# Shaping a minibinder against a DUF4192 family protein

Target, a DUF4192 family protein from Micromonospora globbae: MTHNQPARLPVTSISDLLAAVPYLLGFHPADSLVTIGITGHRITVAARTDLPAPATIPDWAPRAARQHLALLRNVDATTAILIGYGPATTVTPVIDAITPPLHAAGITIVDTLHVTDGRYHSATR

Starting binder, 63 residues: MKVTIRIIADDNSEKVIILEAKSLDELLEILKKYIKSGKSKFILDVKDEDGRNVFYLVIFPKE

In silico complex, binder last:
């Protein structure tokens, strides 16, 4: 069995994608922003960072967007899914702050997912 | 920043590199050189001076 097989993009349900995330990362994320980068039809990168405190979001967002953009470009990913793990009051402002600069830079954000207490909500599509 | 890079080849062999980078931007420039082949999986654990993970990356092979 080869362990380096590229991950396939889940196509049929959000729950399939969320079930795949721990296998993509190697751990179950918590209190985190997870970015899934997609090149063509394949997942090429999964990244985890801490959710910033709400008061720090204005300073955090441009730096985080620049760093995520550089990562996505390194793997030739033009499409991404953003997944926030945590309370809605911490997740929503983080996703709202990082999404516009990524979109303005040419990244297609195909979904943003909010995961709270084992439940999820898609905020875009 | 202390960066631990696990490089996992298509034959399941693994190489571990530990390096210092001044910033995530510097790390991403270094990484460009290694990921051009597209054959390996990369797992990057980026830690601050206190040993806390500040960024965790998994880069999958293109093929």
């Amino acid at each position: 069995m080869t362990h380096n097989q590229p991950a396939r993009l889940p196509v049929t349900s959000i729950s399939d994608l969320l079930a795949a995330v721990p296998y993509l990362l190697g751990f179950h994320p918590a209190d985190s922003l997870v970015t899934i980068g997609i090149t063509g039809h394949r997942i090429t990168v999964a990244a985890r960072t801490d959710l910033p405190a709400p008061a720090t979001i204005p300073d955090w967002a441009p730096r985080a967007a620049r760093q995520h953009l550089a990562l996505l470009r390194n793997v030739d990913a033009t499409t991404a899914i953003l997944i926030g793990y945590g309370p809605a009051t911490t997740v929503t402002p983080v996703i709202d702050a990082i999404t516009p600069p990524l979109h303005a830079a040419g990244i297609t954000i195909v979904d943003t997912l909010h995961v709270t207490d084992g439940r999820y909500h898609s905020a875009t599509r | 920043m202390k960066v631990t890079i696990r490089i996992i080849a298509d034959d399941n062999s693994e190489k571990v590199i530990i390096l210092e980078a001044k910033s995530l931007d510097e790390l991403l420039e270094i990484l460009k050189k290694y990921i051009k082949s597209g054959k390996s999986k990369f797992i990057l654990d980026v830690k601050d001076e206190d040993g806390r993970n500040v960024f965790y990356l998994v880069i999958f092979p293109k093929e």

The site centered on a target strand running from R42 to D50. The binder's fourth strand paired with it through backbone hydrogen bonds, while the binder's first helix lay against the target helix bearing Q67, L71 and N74.

All structures were computed, and the binding changes reflect a model's assessment of each interface rather than measurements. Each step started from the running best, and mutations were kept only when they improved on it.

## Step 1: L28N + K41M

Binder L28, in the first helix, packed on target L71 and formed a backbone hydrogen bond to N74. Binder K41, in the third strand, had no steady contact. The L28N + K41M variant was predicted to lose much of its affinity. The pose shifted, neither new residue held a contact, and bonds to target R48 and D50 disappeared. Placing a polar amide against L71 was a plausible cause, although the two mutations were not tested separately.

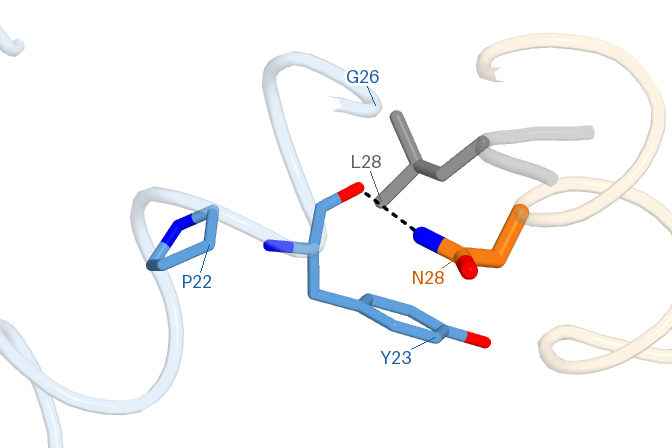
L28N near target P22, Y23 and G26, with the old binder laid onto the new pose, the old side chain gray, the new one orange and target residues blue. The close-ups each come from a single predicted structure, whose polar contacts are dashed; some don't hold up in repeat predictions, and the text doesn't count them.

## Step 2: F55M

Binder F55, in the fourth strand, rested on target A47 and T49. Versus the running best, the F55M variant was probably the stronger binder, and it was carried forward. M55 packed on T49, and binder I8, N12 and K39 gained contacts with target T2 or N4, although binder V54 lost its backbone bond to T49. Flexible methionine may have let the binder settle toward the target's N-terminal tail more easily than the rigid ring did.

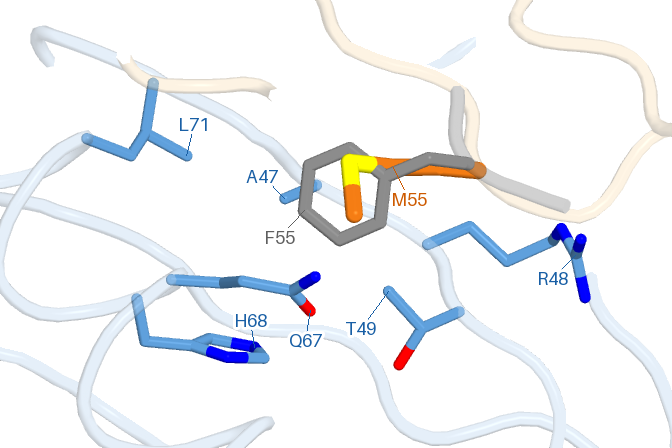
F55M beside target A47, R48, T49 and H68.

## Step 3: F60V

Binder F60, also in the fourth strand, touched target A7, L24, I43, T44 and V45. Against the running best, F60V likely lost on binding by a wide margin. Valine preserved the backbone pairing with T44 but packed on that residue alone, and binder I8 let go of the tail. The short side chain apparently left a hydrophobic pocket unfilled.

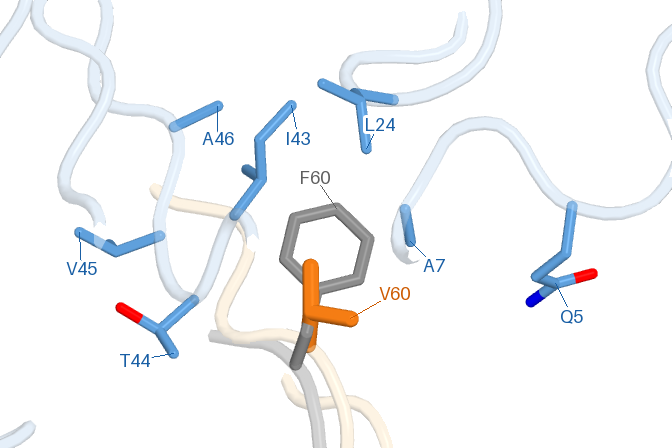
F60V among target A7, L24, I43, T44 and V45.

## Step 4: I59M

Binder I59 packed against V75 on the target helix. Following I59M, the binder was expected to bind far less tightly. No reliable pose emerged, so its contacts could not be read. Isoleucine branches close to the backbone and favors strands, a property that may have mattered here and that methionine lacks.

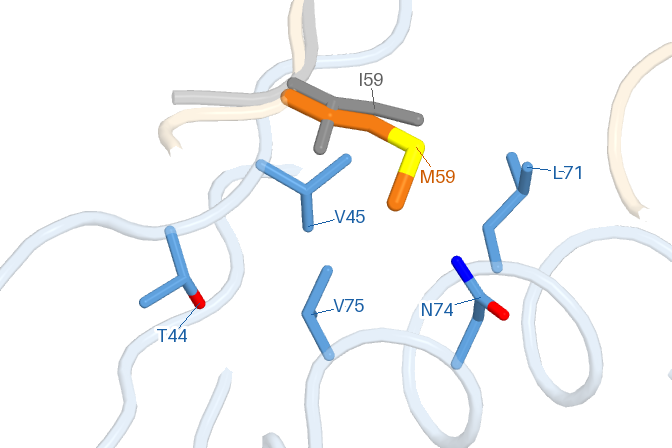
I59M near target V45, L71 and V75.

## Step 5: P61I

Binder P61, just past the fourth strand, lay on target N4, Q5 and P6. The P61I variant was predicted to lose affinity. Isoleucine made no lasting contact, and binder I8 lost T2 and N4, although binder M55 and I59 gained packing elsewhere. Proline's compact, rigid ring probably provided a ledge for the target's tail.

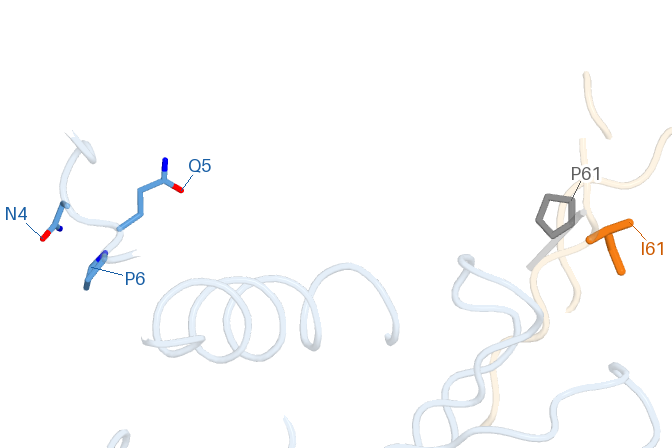
P61I beside target N4, Q5 and P6.

## Step 6: K32E

Binder K32, in the first helix, only grazed target N74. Versus the running best, the K32E variant was probably an equally good binder, and lysine was retained. Glutamate packed on N74 without apparent benefit, suggesting that charge mattered little beside this neutral residue.

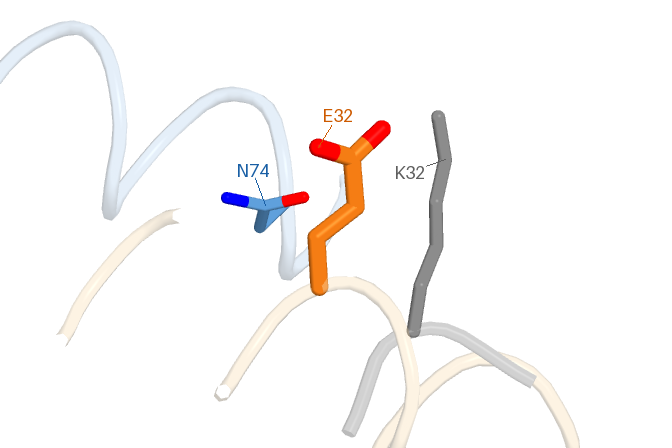
K32E next to target N74.

## Step 7: M55D

Binder M55 packed on target T49. Against the running best, M55D likely lost on binding. Aspartate formed a hydrogen bond to T49, and a few contacts appeared elsewhere, but binder I8 and K39 lost interactions with the tail. The new bond may not have repaid the cost of stripping water from a charged group.

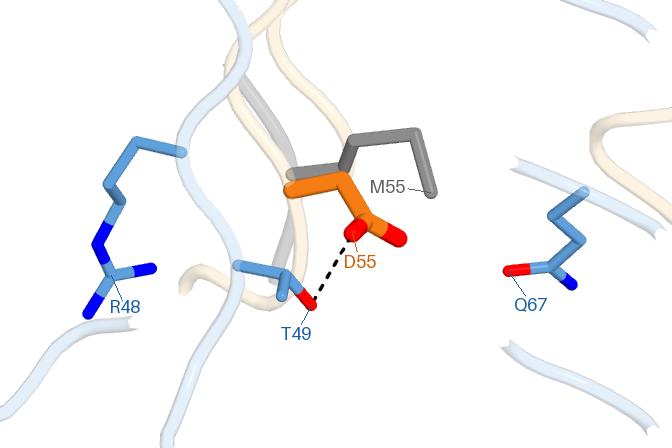
M55D near target R48, T49 and Q67.

## Step 8: I8V + E63N

Binder I8, in the first strand, packed on target T2 and N4 and made a backbone hydrogen bond to N4. The binder's last residue, E63, rested on target P6. Following I8V + E63N, the binder was expected to bind about as tightly as the running best, which stayed unchanged. Valine kept both interactions with N4 but lost T2, asparagine only brushed P6, and binder K41 slipped off N4. These peripheral contacts seemed dispensable while the bond to N4 held.

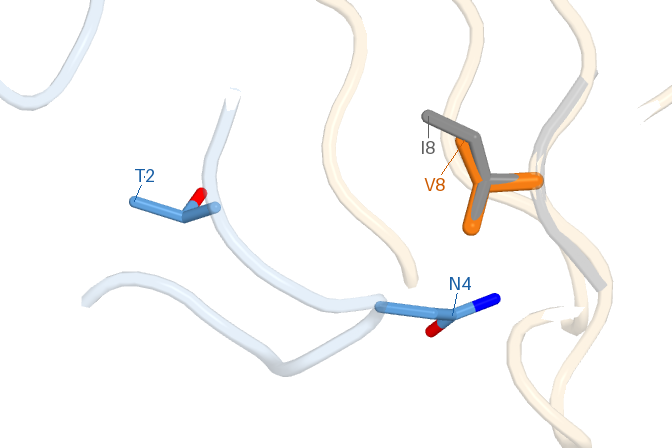
I8V beside target T2 and N4.

## Step 9: M55L + K62E

Binder M55 lay on target T49, while binder K62, in the final loop, packed on target R42 and formed a salt bridge with D76. The M55L + K62E variant was predicted to lose affinity. Leucine merely skimmed A47, R48 and T49, glutamate scarcely reached R42, and binder I8 lost the tail. Either the branched shape of leucine or the broken salt bridge could have contributed.

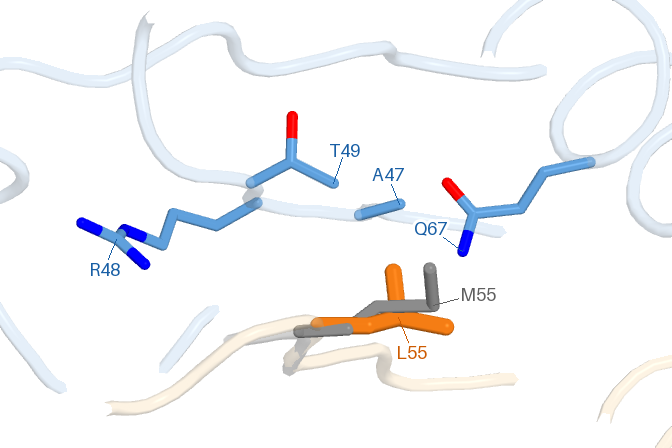
M55L near target A47, R48 and T49.

## Step 10: N53D + E63F

Binder N53, in the loop before the fourth strand, hydrogen-bonded to target R48, and binder E63 packed on target P6. Versus the running best, the N53D + E63F variant was probably much the weaker binder. The model could not place it with confidence. Aspartate might have been repelled by nearby target D50, but a bulky ring at the binder's terminus could also have been responsible.

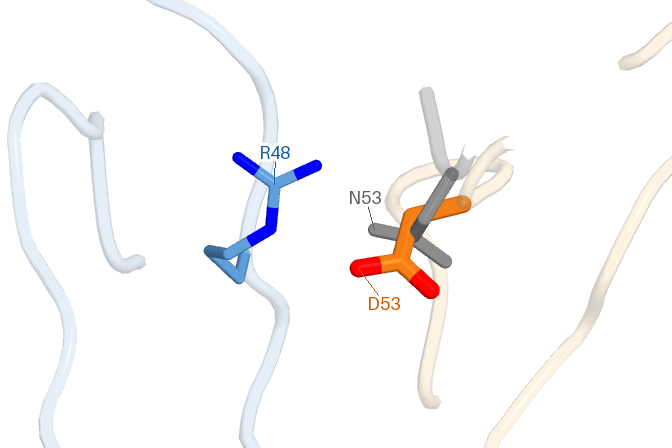
N53D near target R48, with the variant laid onto the earlier design's pose.

## Step 11: N53I + V58L

Binder N53 bonded to target R48, while binder V58 packed on target L25 and paired its backbone with A46. Against the running best, N53I + V58L likely lost heavily on binding. Isoleucine made only glancing contact with R48 and D50. Leucine kept the pairing and spread across target L24, L25 and A46, yet binder I8 lost the tail. Extra bulk at 58 may have disturbed the fit, though its effect could not be separated from that of N53I.

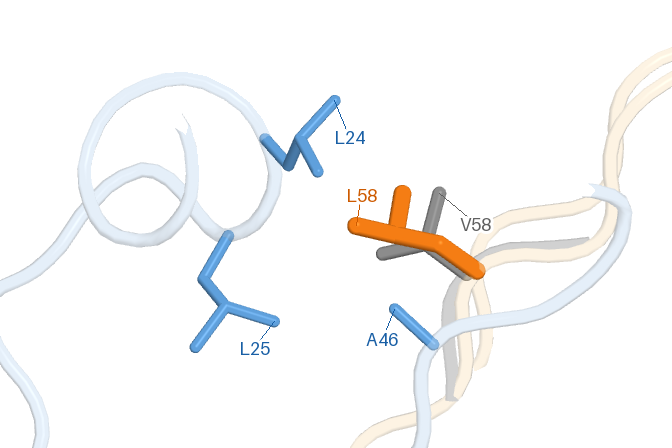
V58L against target L24, L25 and A46.

## Step 12: S40T

Binder S40, in a loop, lay at the edge of contact with target N4. Following S40T, the binder was expected to bind about as tightly as before, and serine stayed. Threonine was just as marginal a contact, so its added methyl group apparently found little to pack against.

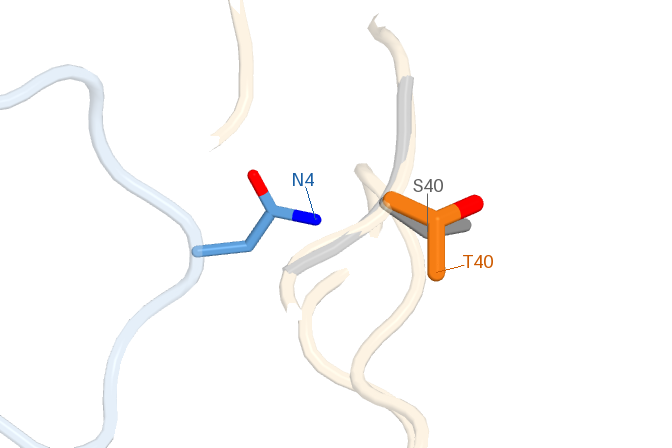
S40T near target N4.

## Step 13: N53P

Binder N53 held target R48 through both backbone and side-chain hydrogen bonds. The N53P variant was predicted to keep its affinity and was not adopted. Proline gave up both bonds and lightly touched target D50, while binder R6 gained a hydrogen bond to target T2. The bonds to R48 therefore seemed replaceable, and their loss alone was unlikely to explain steps 10 and 11.

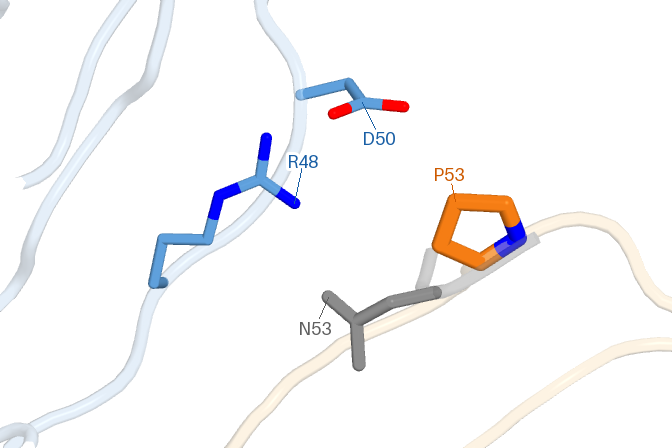
N53P near target R48 and D50.

## Step 14: L24F + K62E

Binder L24, in the first helix, packed on target Q67, while binder K62 touched target R42 and formed its salt bridge with D76. Versus the running best, the L24F + K62E variant was probably the stronger binder, and both mutations were carried forward. Phenylalanine reached L71 as well as Q67, and glutamate stayed on R42 without the bridge to D76. Binder L28 and N53 gained hydrogen bonds, while binder M55 and V58 lost some packing. Broader coverage of the target helix and an acid beside R42 were both plausible benefits, but neither mutation was tested alone.

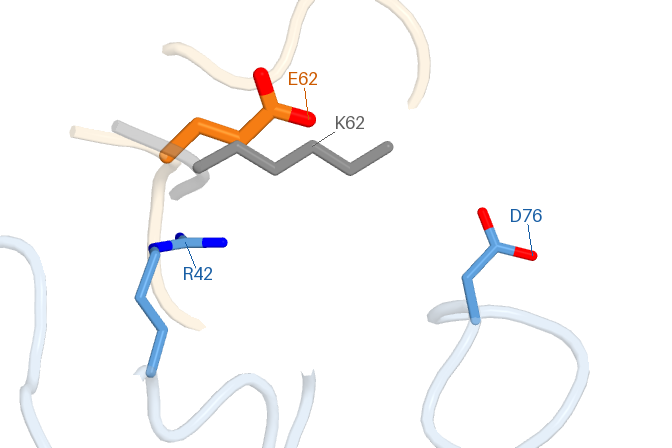
K62E near target R42 and D76.

## Step 15: F60Y

Binder F60 now sat among target A7, L24, I43 and V45. Against the running best, F60Y likely lost on binding. Tyrosine added a hydrogen bond to the backbone of target L24 and packed on T44 instead of V45, while binder P61 and E62 lost their hold on target R42. Accommodating the hydroxyl may have nudged the ring and the following loop out of position.

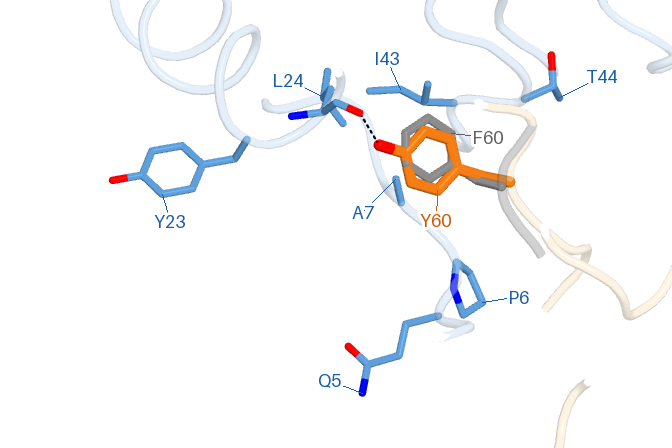
F60Y among target A7, L24, I43 and T44.

## Step 16: A9Q

Binder A9, in the first strand, made a backbone hydrogen bond to target N4. Following A9Q, the binder was expected to bind as tightly as the running best, so alanine remained. Glutamine made the same bond and added nothing, as suits a contact that does not use the side chain.

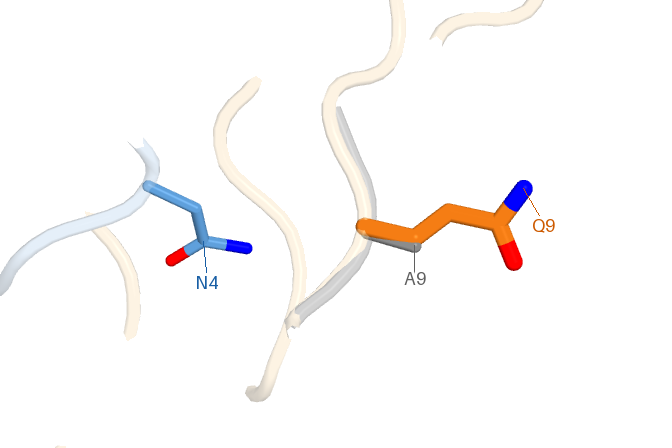
A9Q beside target N4.

## Step 17: I43S

Binder I43, in the third strand, had only a faint contact with target T2. The I43S variant was predicted to suffer a large loss of affinity. Serine made no stable contact, and binder I8 and N12 lost interactions with the tail. So faint an original contact hardly explained the drop, and isoleucine may instead have supported the binder's own fold.

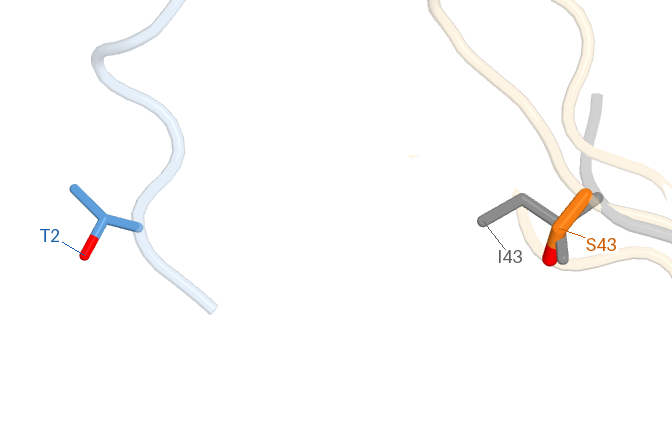
I43S near target T2.

## The resulting design

The best design carried F55M and L24F + K62E, and was predicted to bind far better than the start, with a confidently modelled interface.

Final binder: MKVTIRIIADDNSEKVIILEAKSFDELLEILKKYIKSGKSKFILDVKDEDGRNVMYLVIFPEE

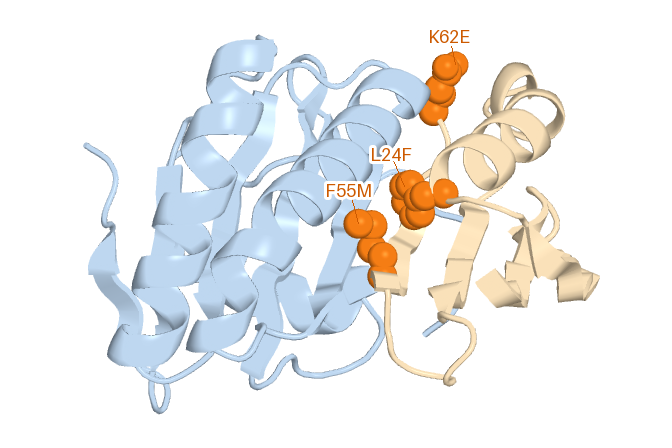
The final complex, with the target pale blue, the binder pale orange and side chains differing from the start as orange spheres.

The predictions favored a binder whose fourth strand paired with target T44, A46 and R48. Along it, they preferred phenylalanine at binder position 60 for the hydrophobic pocket, isoleucine at 59 against target V75, and flexible methionine at 55, which ended up on target A47 and H68. Nonpolar side chains at binder positions 24 and 28 covered target L71, with F24 favored in combination with E62.

The target's N-terminal tail offered a second foothold, held by binder P61 and by backbone bonds from binder positions 8, 9 and 39 to target N4. Many weaker variants loosened this grip. Binder positions 9, 32 and 40 tolerated the mutations tried, and 53 accepted proline.

The predictions argued against shrinking binder F60 or giving it a hydroxyl, placing aspartate at 55, exchanging I59 for methionine or P61 for isoleucine, and trimming I43 to serine. At positions 55 and 60, an added hydrogen bond did not make up for replacing a well-fitted nonpolar side chain.